Tuning a minibinder against Campylobacter OorD

The starting design is a helical minibinder of 78 residues that lays its second and third helices against OorD, a 2-oxoglutarate-acceptor oxidoreductase subunit from Campylobacter.

Target sequence: MSENESQRAIWTDESRCKACNICVSVCPSGAIAMRQDEGAVQGMMIDVVDEGACIGCRECELHCPDFAIFVAPKGFKFARLSSQAREMAEKIKNNNFMKPKDA

Starting design: SILDYYKEKVRKFVEIAKHHPKARRFAERYQKNFNIYVDEYGKKIENGEMSAEEIEDFMEKIHRKFEIFVLRLKRILQ

Structure prediction before any mutation:
């Protein structure tokens, strides 16, 4: 079902997302960011911008009050947290939670 | 059941928040989403659609999500 999309480290249910930025604020690796989305009620939507950077910590899923983001179960081969991923996460948080244009 | 235990704990925190408009809105929104989530998985467990490992992972997730809910609610109540 929605929590078990078998081929992905992390995925979202855009119908539930309220664009509160909490998940992006707690992500250590820059796997997720907000994007502008004219079709969304809030004008913004959660986006998986670098699935390969996800380390499987589940903080985004655990913190989401709308239950709109999910992380693969045990057994999935997640990335290790690199210094480049850590830097990207900080850049995203400092760019209004959006992926920087030249990244 | 353990799921009913967590639903009741969430309900008690909604009661605690009832006289604080911002905290009440947060807690009630969370309760609605939490109950839907728990009911969906409760049905899967009842129907034999989850392995023992999947159930253990789900229960750990519920516990951790509840702890985070309490932390965030307390922050609003301050």
């Amino acid at each position: 079902m929605s929590e078990n999309e078998s081929q992905r480290a992390i995925w979202t249910d855009e119908s539930r997302c309220k664009a509160c930025n909490i998940c992006v604020s707690v992500c250590p690796s820059g796997a997720i960011a907000m994007r502008q989305d004219e079709g969304a009620v809030q004008g913004m939507m959660i986006d998986v911008v670098d699935e390969g950077a996800c380390i499987g910590c589940r903080e985004c899923e655990l913190h989401c009050p709308d239950f709109a983001i999910f992380v693969a179960p045990k057994g999935f081969k997640f990335a290790r947290l690199s210094s480049q991923a850590r830097e990207m996460a900080e850049k995203i948080k400092n760019n209004n939670f959006m992926k920087p244009k030249d990244a | 059941s353990i799921l009913d235990y967590y639903k009741e704990k969430v309900r008690k925190f909604v009661e605690i928040a009832k006289h604080h408009p911002k905290a009440r809105r947060f807690a009630e929104r969370y309760q609605k989403n939490f109950n839907i989530y728990v009911d969906e998985y409760g049905k899967k467990i009842e129907n034999g659609e989850m392995s023992a490992e999947e159930i253990e992972d789900f229960m750990e997730k519920i516990h951790r999500k509840f702890e985070i809910f309490v932390l965030r609610l307390k922050r609003i109540l301050q």

On helix 2, binder Y30, N33, F34 and Y37 gather around F67 in a target loop. Helix 3 runs along target E61, L62 and H63, and salt bridges reach target R16, R58, E61 and D66. All structures and mutation effects here come from computation, not measurement. Mutations always refer to the binder.

The first design is K22R + K61R. Binder K22 has no stable contact, while K61 pairs with target E61 near the positive target R58. The pair is predicted to impair binding and is dropped. The arginine at 61 keeps the salt bridge but presses against target R58, so repulsion may contribute. The bridge from binder E40 to target R16 also disappears.

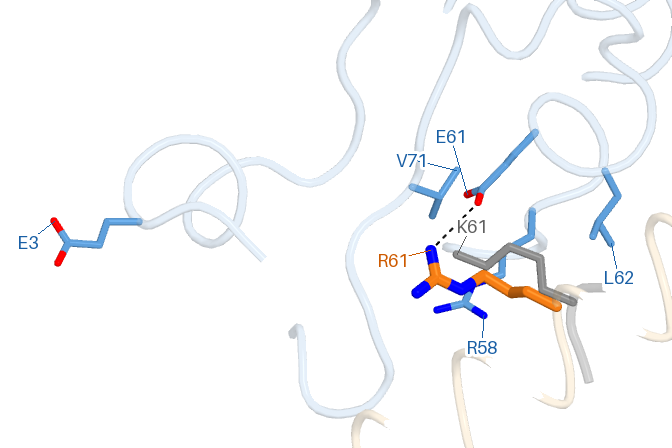
K61R near target R58, E61 and L62, with the old side chain gray, the new one orange and target residues blue. The close-ups each come from a single predicted structure, whose polar contacts are dashed; the text goes by what most predictions agree on, which may be fewer bonds.

Next comes R29F + D57E + I68K. Binder R29 and D57 form salt bridges with target D66 and R58 respectively, and I68 rests on target L62 and H63. The result is a large predicted loss. Both bridges vanish, and the new lysine's pairing with target E59 apparently cannot compensate.

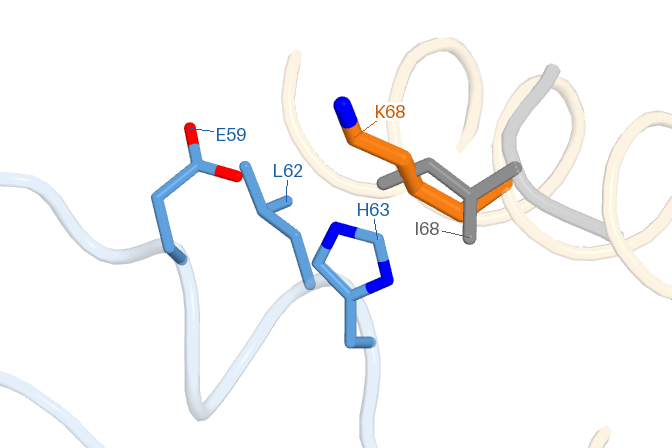
I68K beside target E59, L62 and H63.

Y30W + I62L changes a tyrosine lying against target P65 and F67 and an isoleucine with no lasting target contact. It is predicted to improve binding and becomes the running best. Tryptophan touches the same two residues and may cover them more fully, though the leucine, still without contact, could contribute indirectly.

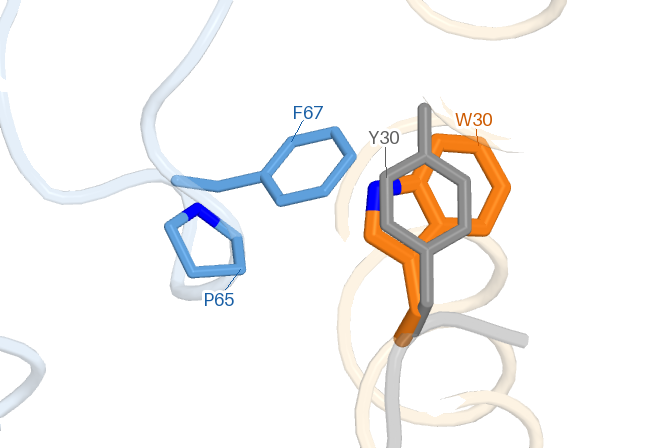
Y30W beside target P65 and F67.

In D57L + K65H, the aspartate had paired with target R58, while the lysine had crossed target L62 and F67 and hydrogen bonded to the backbone of target E61. The calculation disfavors this design. Both replacements still touch the target, but the salt bridge and hydrogen bond are gone, which probably explains the loss.

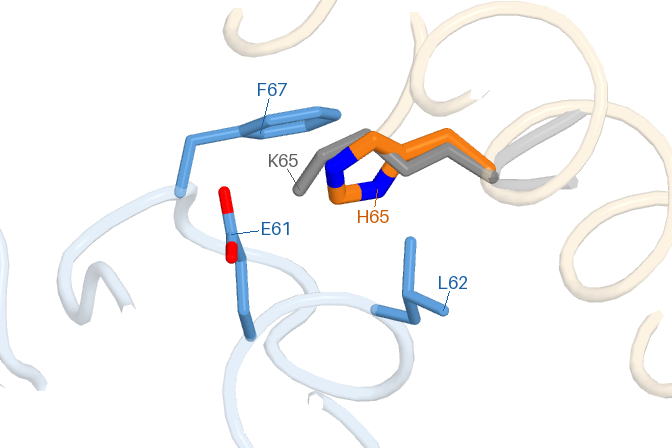
K65H among target E61, L62 and F67.

R29K + F34L + I68T alters the bridge to target D66, a contact with target F67 and the packing against target L62 and H63. It is predicted to diminish binding sharply. No reliable bound arrangement emerges, so these seemingly modest mutations cannot be judged separately.

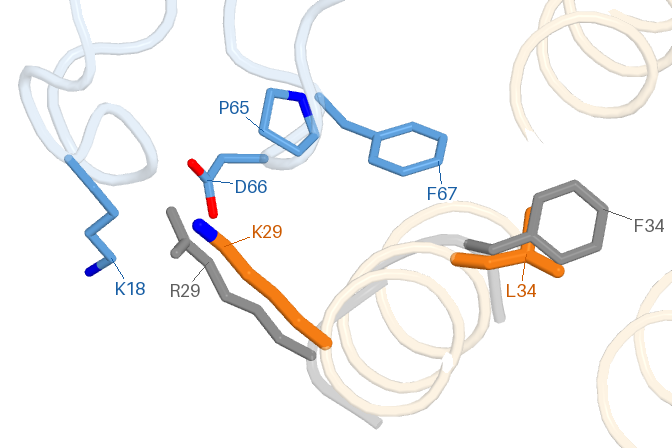
R29K and F34L with target K18, P65, D66 and F67.

K65F + R72L replaces the lysine bonded to the target backbone and an arginine resting on target I22. A large predicted loss follows, and the binder shifts position. Phenylalanine touches target E61, L62 and F67 but cannot donate the hydrogen bond, while leucine falls out of contact. Either could be costly.

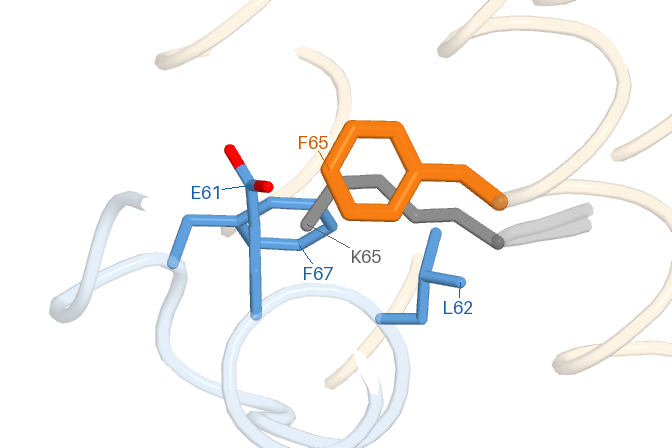
K65F among target E61, L62 and F67.

In F34M + E40Y + R64K, the original residues respectively touch target F67, pair with target R16, and pair with target E59 while lying on target L62. The combination is predicted to boost binding and is carried forward. Methionine and lysine preserve the packing, and tyrosine hydrogen bonds to the backbone of target M1. The two lost salt bridges seem dispensable, although no single mutation can take the credit.

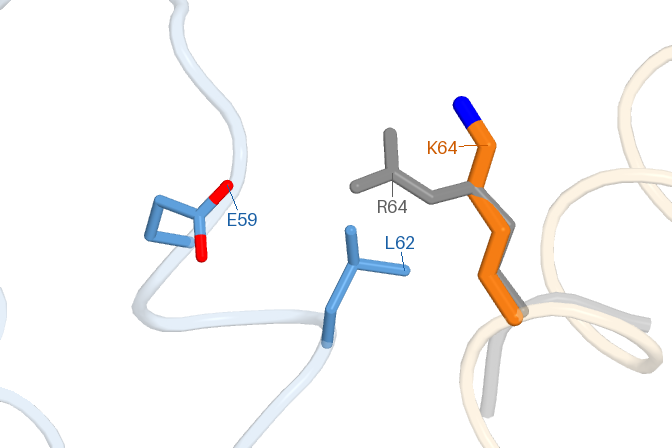
R64K beside target E59 and L62.

W30I + K61Y exchanges the tryptophan on target P65 and F67 and a lysine now bridging target E3 and E61. This is predicted to be damaging. Isoleucine reaches only target P65, and tyrosine trades the bridges for packing against target E61, L62 and F67. Contacts with the target's N-terminus also disappear, leaving several plausible causes.

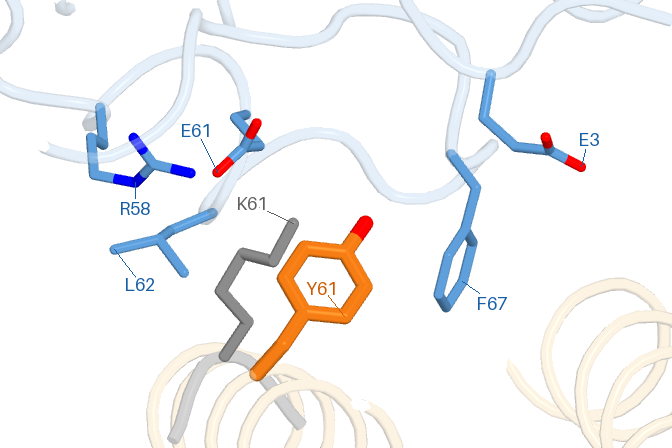
K61Y with target E3, R58, E61, L62 and F67.

K9E reverses a charge on helix 1, at a site with no regular target partner. It is predicted to be tolerated, with about the same binding, and is not kept. The glutamate finds no partner either, which likely explains the indifference.

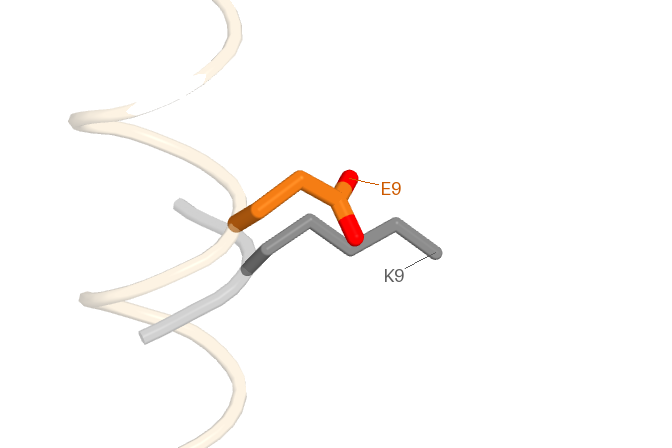
K9E, with no target residue close enough to draw.

Y40I + K61R + K65Y changes the residues bonded to the backbones of target M1 and E61, along with the lysine bridging target E3 and E61. The calculation strongly disfavors it and cannot place the binder with confidence. Losing those backbone bonds is a possible cause, but there are no dependable contacts to check.

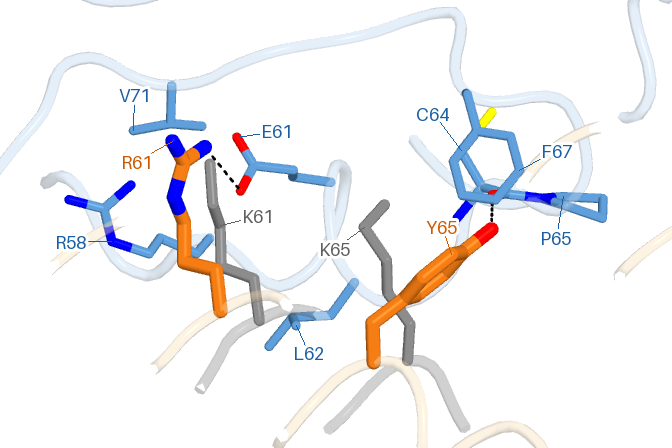
K61R and K65Y with target R58, E61, L62 and F67.

N33W + M34Y + I68W enlarges three side chains. Binder N33 hydrogen bonds to target D66 and the target P65 backbone, M34 touches target F67, and I68 meets target L62 and H63. Predicted binding is greatly impaired. The binder's placement becomes uncertain, perhaps because this face has no room for so much bulk.

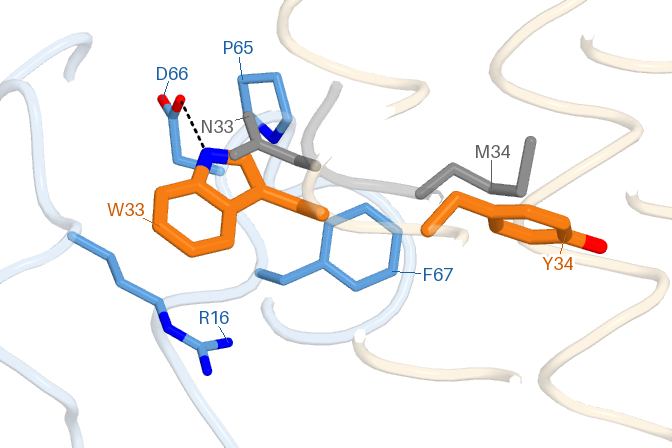
N33W and M34Y with target R16, P65, D66 and F67.

L3P + W30Y + K64R changes a noncontacting leucine on helix 1 and restores two starting residues, one against target P65 and F67, the other against target L62. The outcome is a predicted loss. Both restored residues keep those contacts, while binder Y41 loses its hold on target E3. This fits a preference for tryptophan at 30, though the arginine or a helix-disturbing proline could also be responsible.

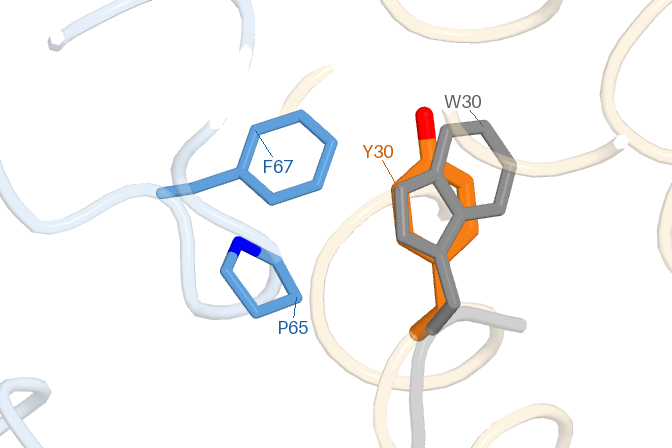
W30Y beside target P65 and F67.

F26E replaces a phenylalanine that only grazes target P65. It is predicted to diminish binding. The glutamate makes no stable contact, suggesting that the ring offers useful nonpolar cover or supports neighboring binder residues.

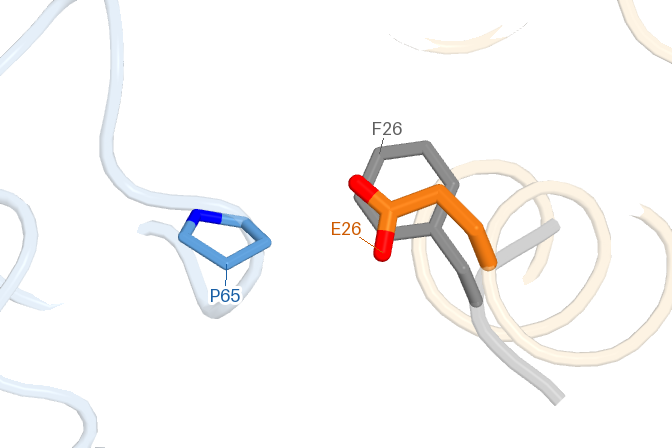
F26E near target P65.

In I36D + Y37R + K44Q, the tyrosine lies against target M1 and F67, while the isoleucine and lysine brush target R16 and N4 respectively. The design is predicted to be severely damaging. Aspartate scarcely reaches target R16, and glutamine has no partner. Arginine gains a bridge to target E3 but brings positive charge near target R16 and removes a ring from beside target F67, both plausible penalties.

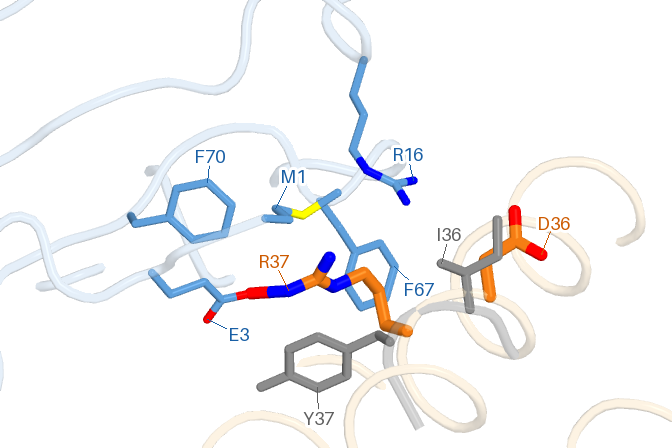
Y37R and I36D with target M1, E3, R16 and F67.

R72V shortens a residue that now only skims target I22 and H63. The calculation disfavors it. Valine loses touch with the target, and binder K61 loses its bridge to target E3. Reach may matter here, as may valine's poor fit to helices.

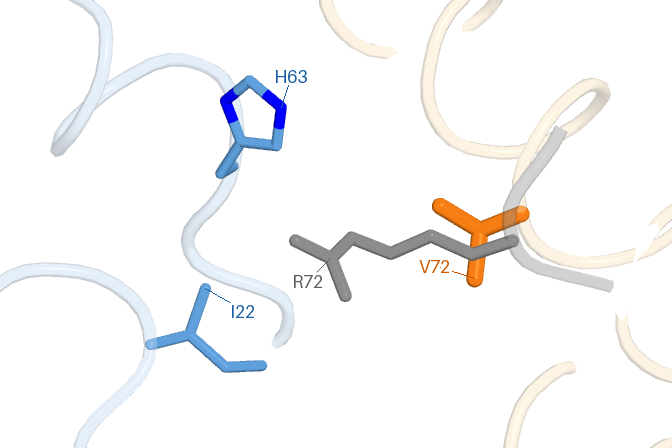
R72V near target I22 and H63.

I36E returns to the isoleucine at the fringe of target R16. The mutation is predicted to be advantageous and joins the running best. Glutamate forms a salt bridge with that arginine, apparently outweighing lost bonds to target E3. Its extra methylene may supply reach that the earlier aspartate lacked, although that design carried other mutations.

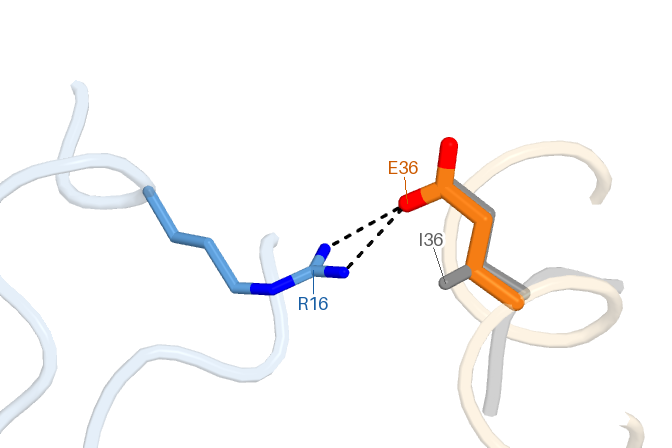
I36E beside target R16.

Y37M swaps out the tyrosine resting against target F67. This brings a large predicted loss. Methionine still touches the same residue, so contact alone does not explain it. Together with the earlier arginine, it suggests that this position needs an aromatic ring.

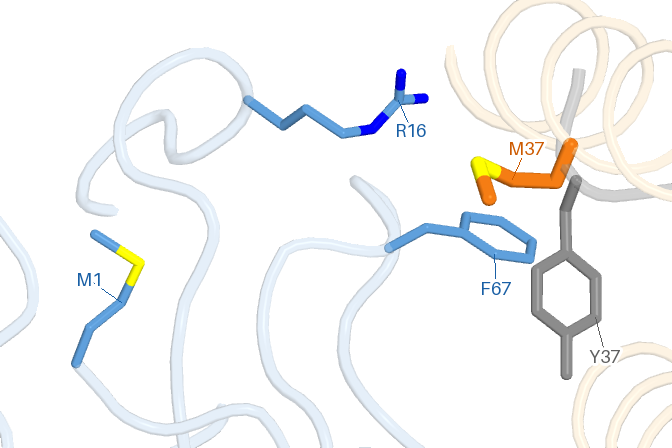
Y37M with target M1, R16 and F67.

A52E + M59Y + L71K changes three helix 3 residues that lack persistent target contacts. Predicted binding is essentially unchanged, and the running best stands. Binder R72 gains a hydrogen bond to the target H63 backbone, but none of the new side chains engages the target, probably why they matter little.

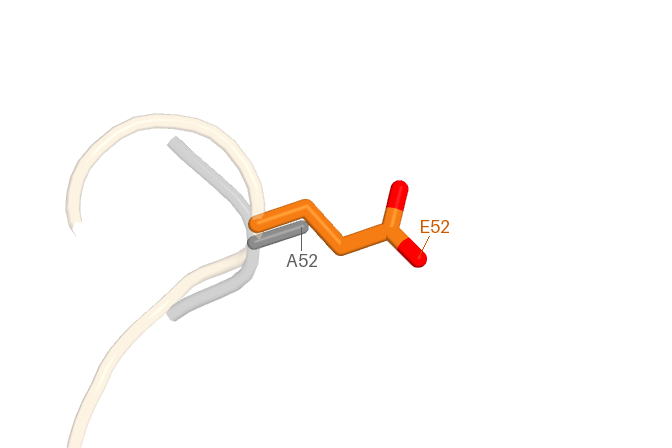
A52E, with no target residue close enough to draw.

K65L changes only the lysine that lies across target L62 and F67 and bonds to the target E61 backbone. It is predicted to impair binding greatly. Leucine keeps the packing but loses the hydrogen bond, and binder N33 loses its bond to target D66. The lysine's charged tip therefore seems important, consistent with the designs carrying histidine, phenylalanine or tyrosine here.

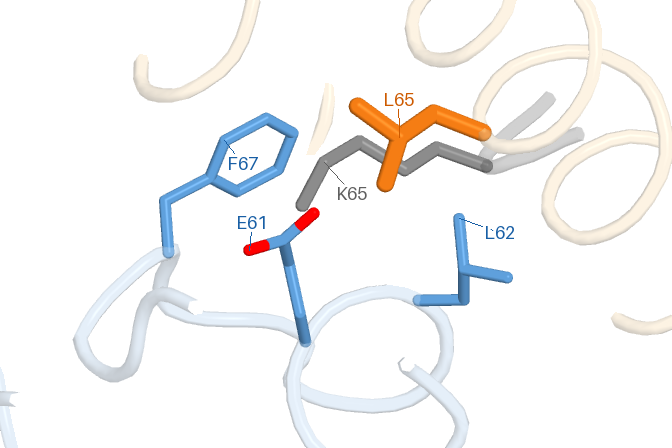
K65L among target E61, L62 and F67.

The best design overall carries Y30W + F34M + I36E + E40Y + I62L + R64K. It shows a large predicted gain over the start, and its interface is modelled with confidence.

Final design: SILDYYKEKVRKFVEIAKHHPKARRFAERWQKNMNEYVDYYGKKIENGEMSAEEIEDFMEKLHKKFEIFVLRLKRILQ

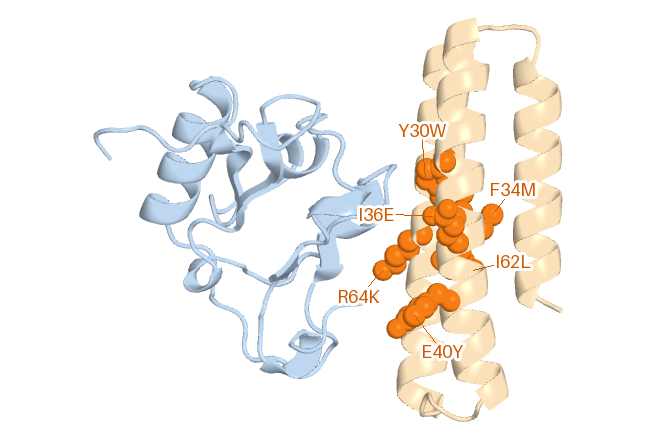
The final complex, with the target pale blue, the binder pale orange and side chains that differ from the start as orange spheres.

The predictions favor a binder that wraps the target's P65 and F67 in nonpolar side chains, using W30, M34 and an aromatic Y37, with F26 nearby. On helix 3 they favor lysine at 65, which combines packing with a hydrogen bond to the target backbone, and a long arginine at 72 near target I22. Glutamate at binder position 36 suits target R16. Single mutations support the choices at 26, 36, 37, 65 and 72.

The remaining preferences rest on combined mutations and are less certain. They favor keeping binder R29 and N33 against target D66, binder D57 against target R58, binder K61 against target E61, binder Y40 at target M1, and binder K64 and I68 on target L62. The predictions argue against removing the ring at 37, trading the lysine at 65 for a hydrophobic residue, or adding bulk at several central positions at once, and they offer little reward for changing only residues that do not meet the target.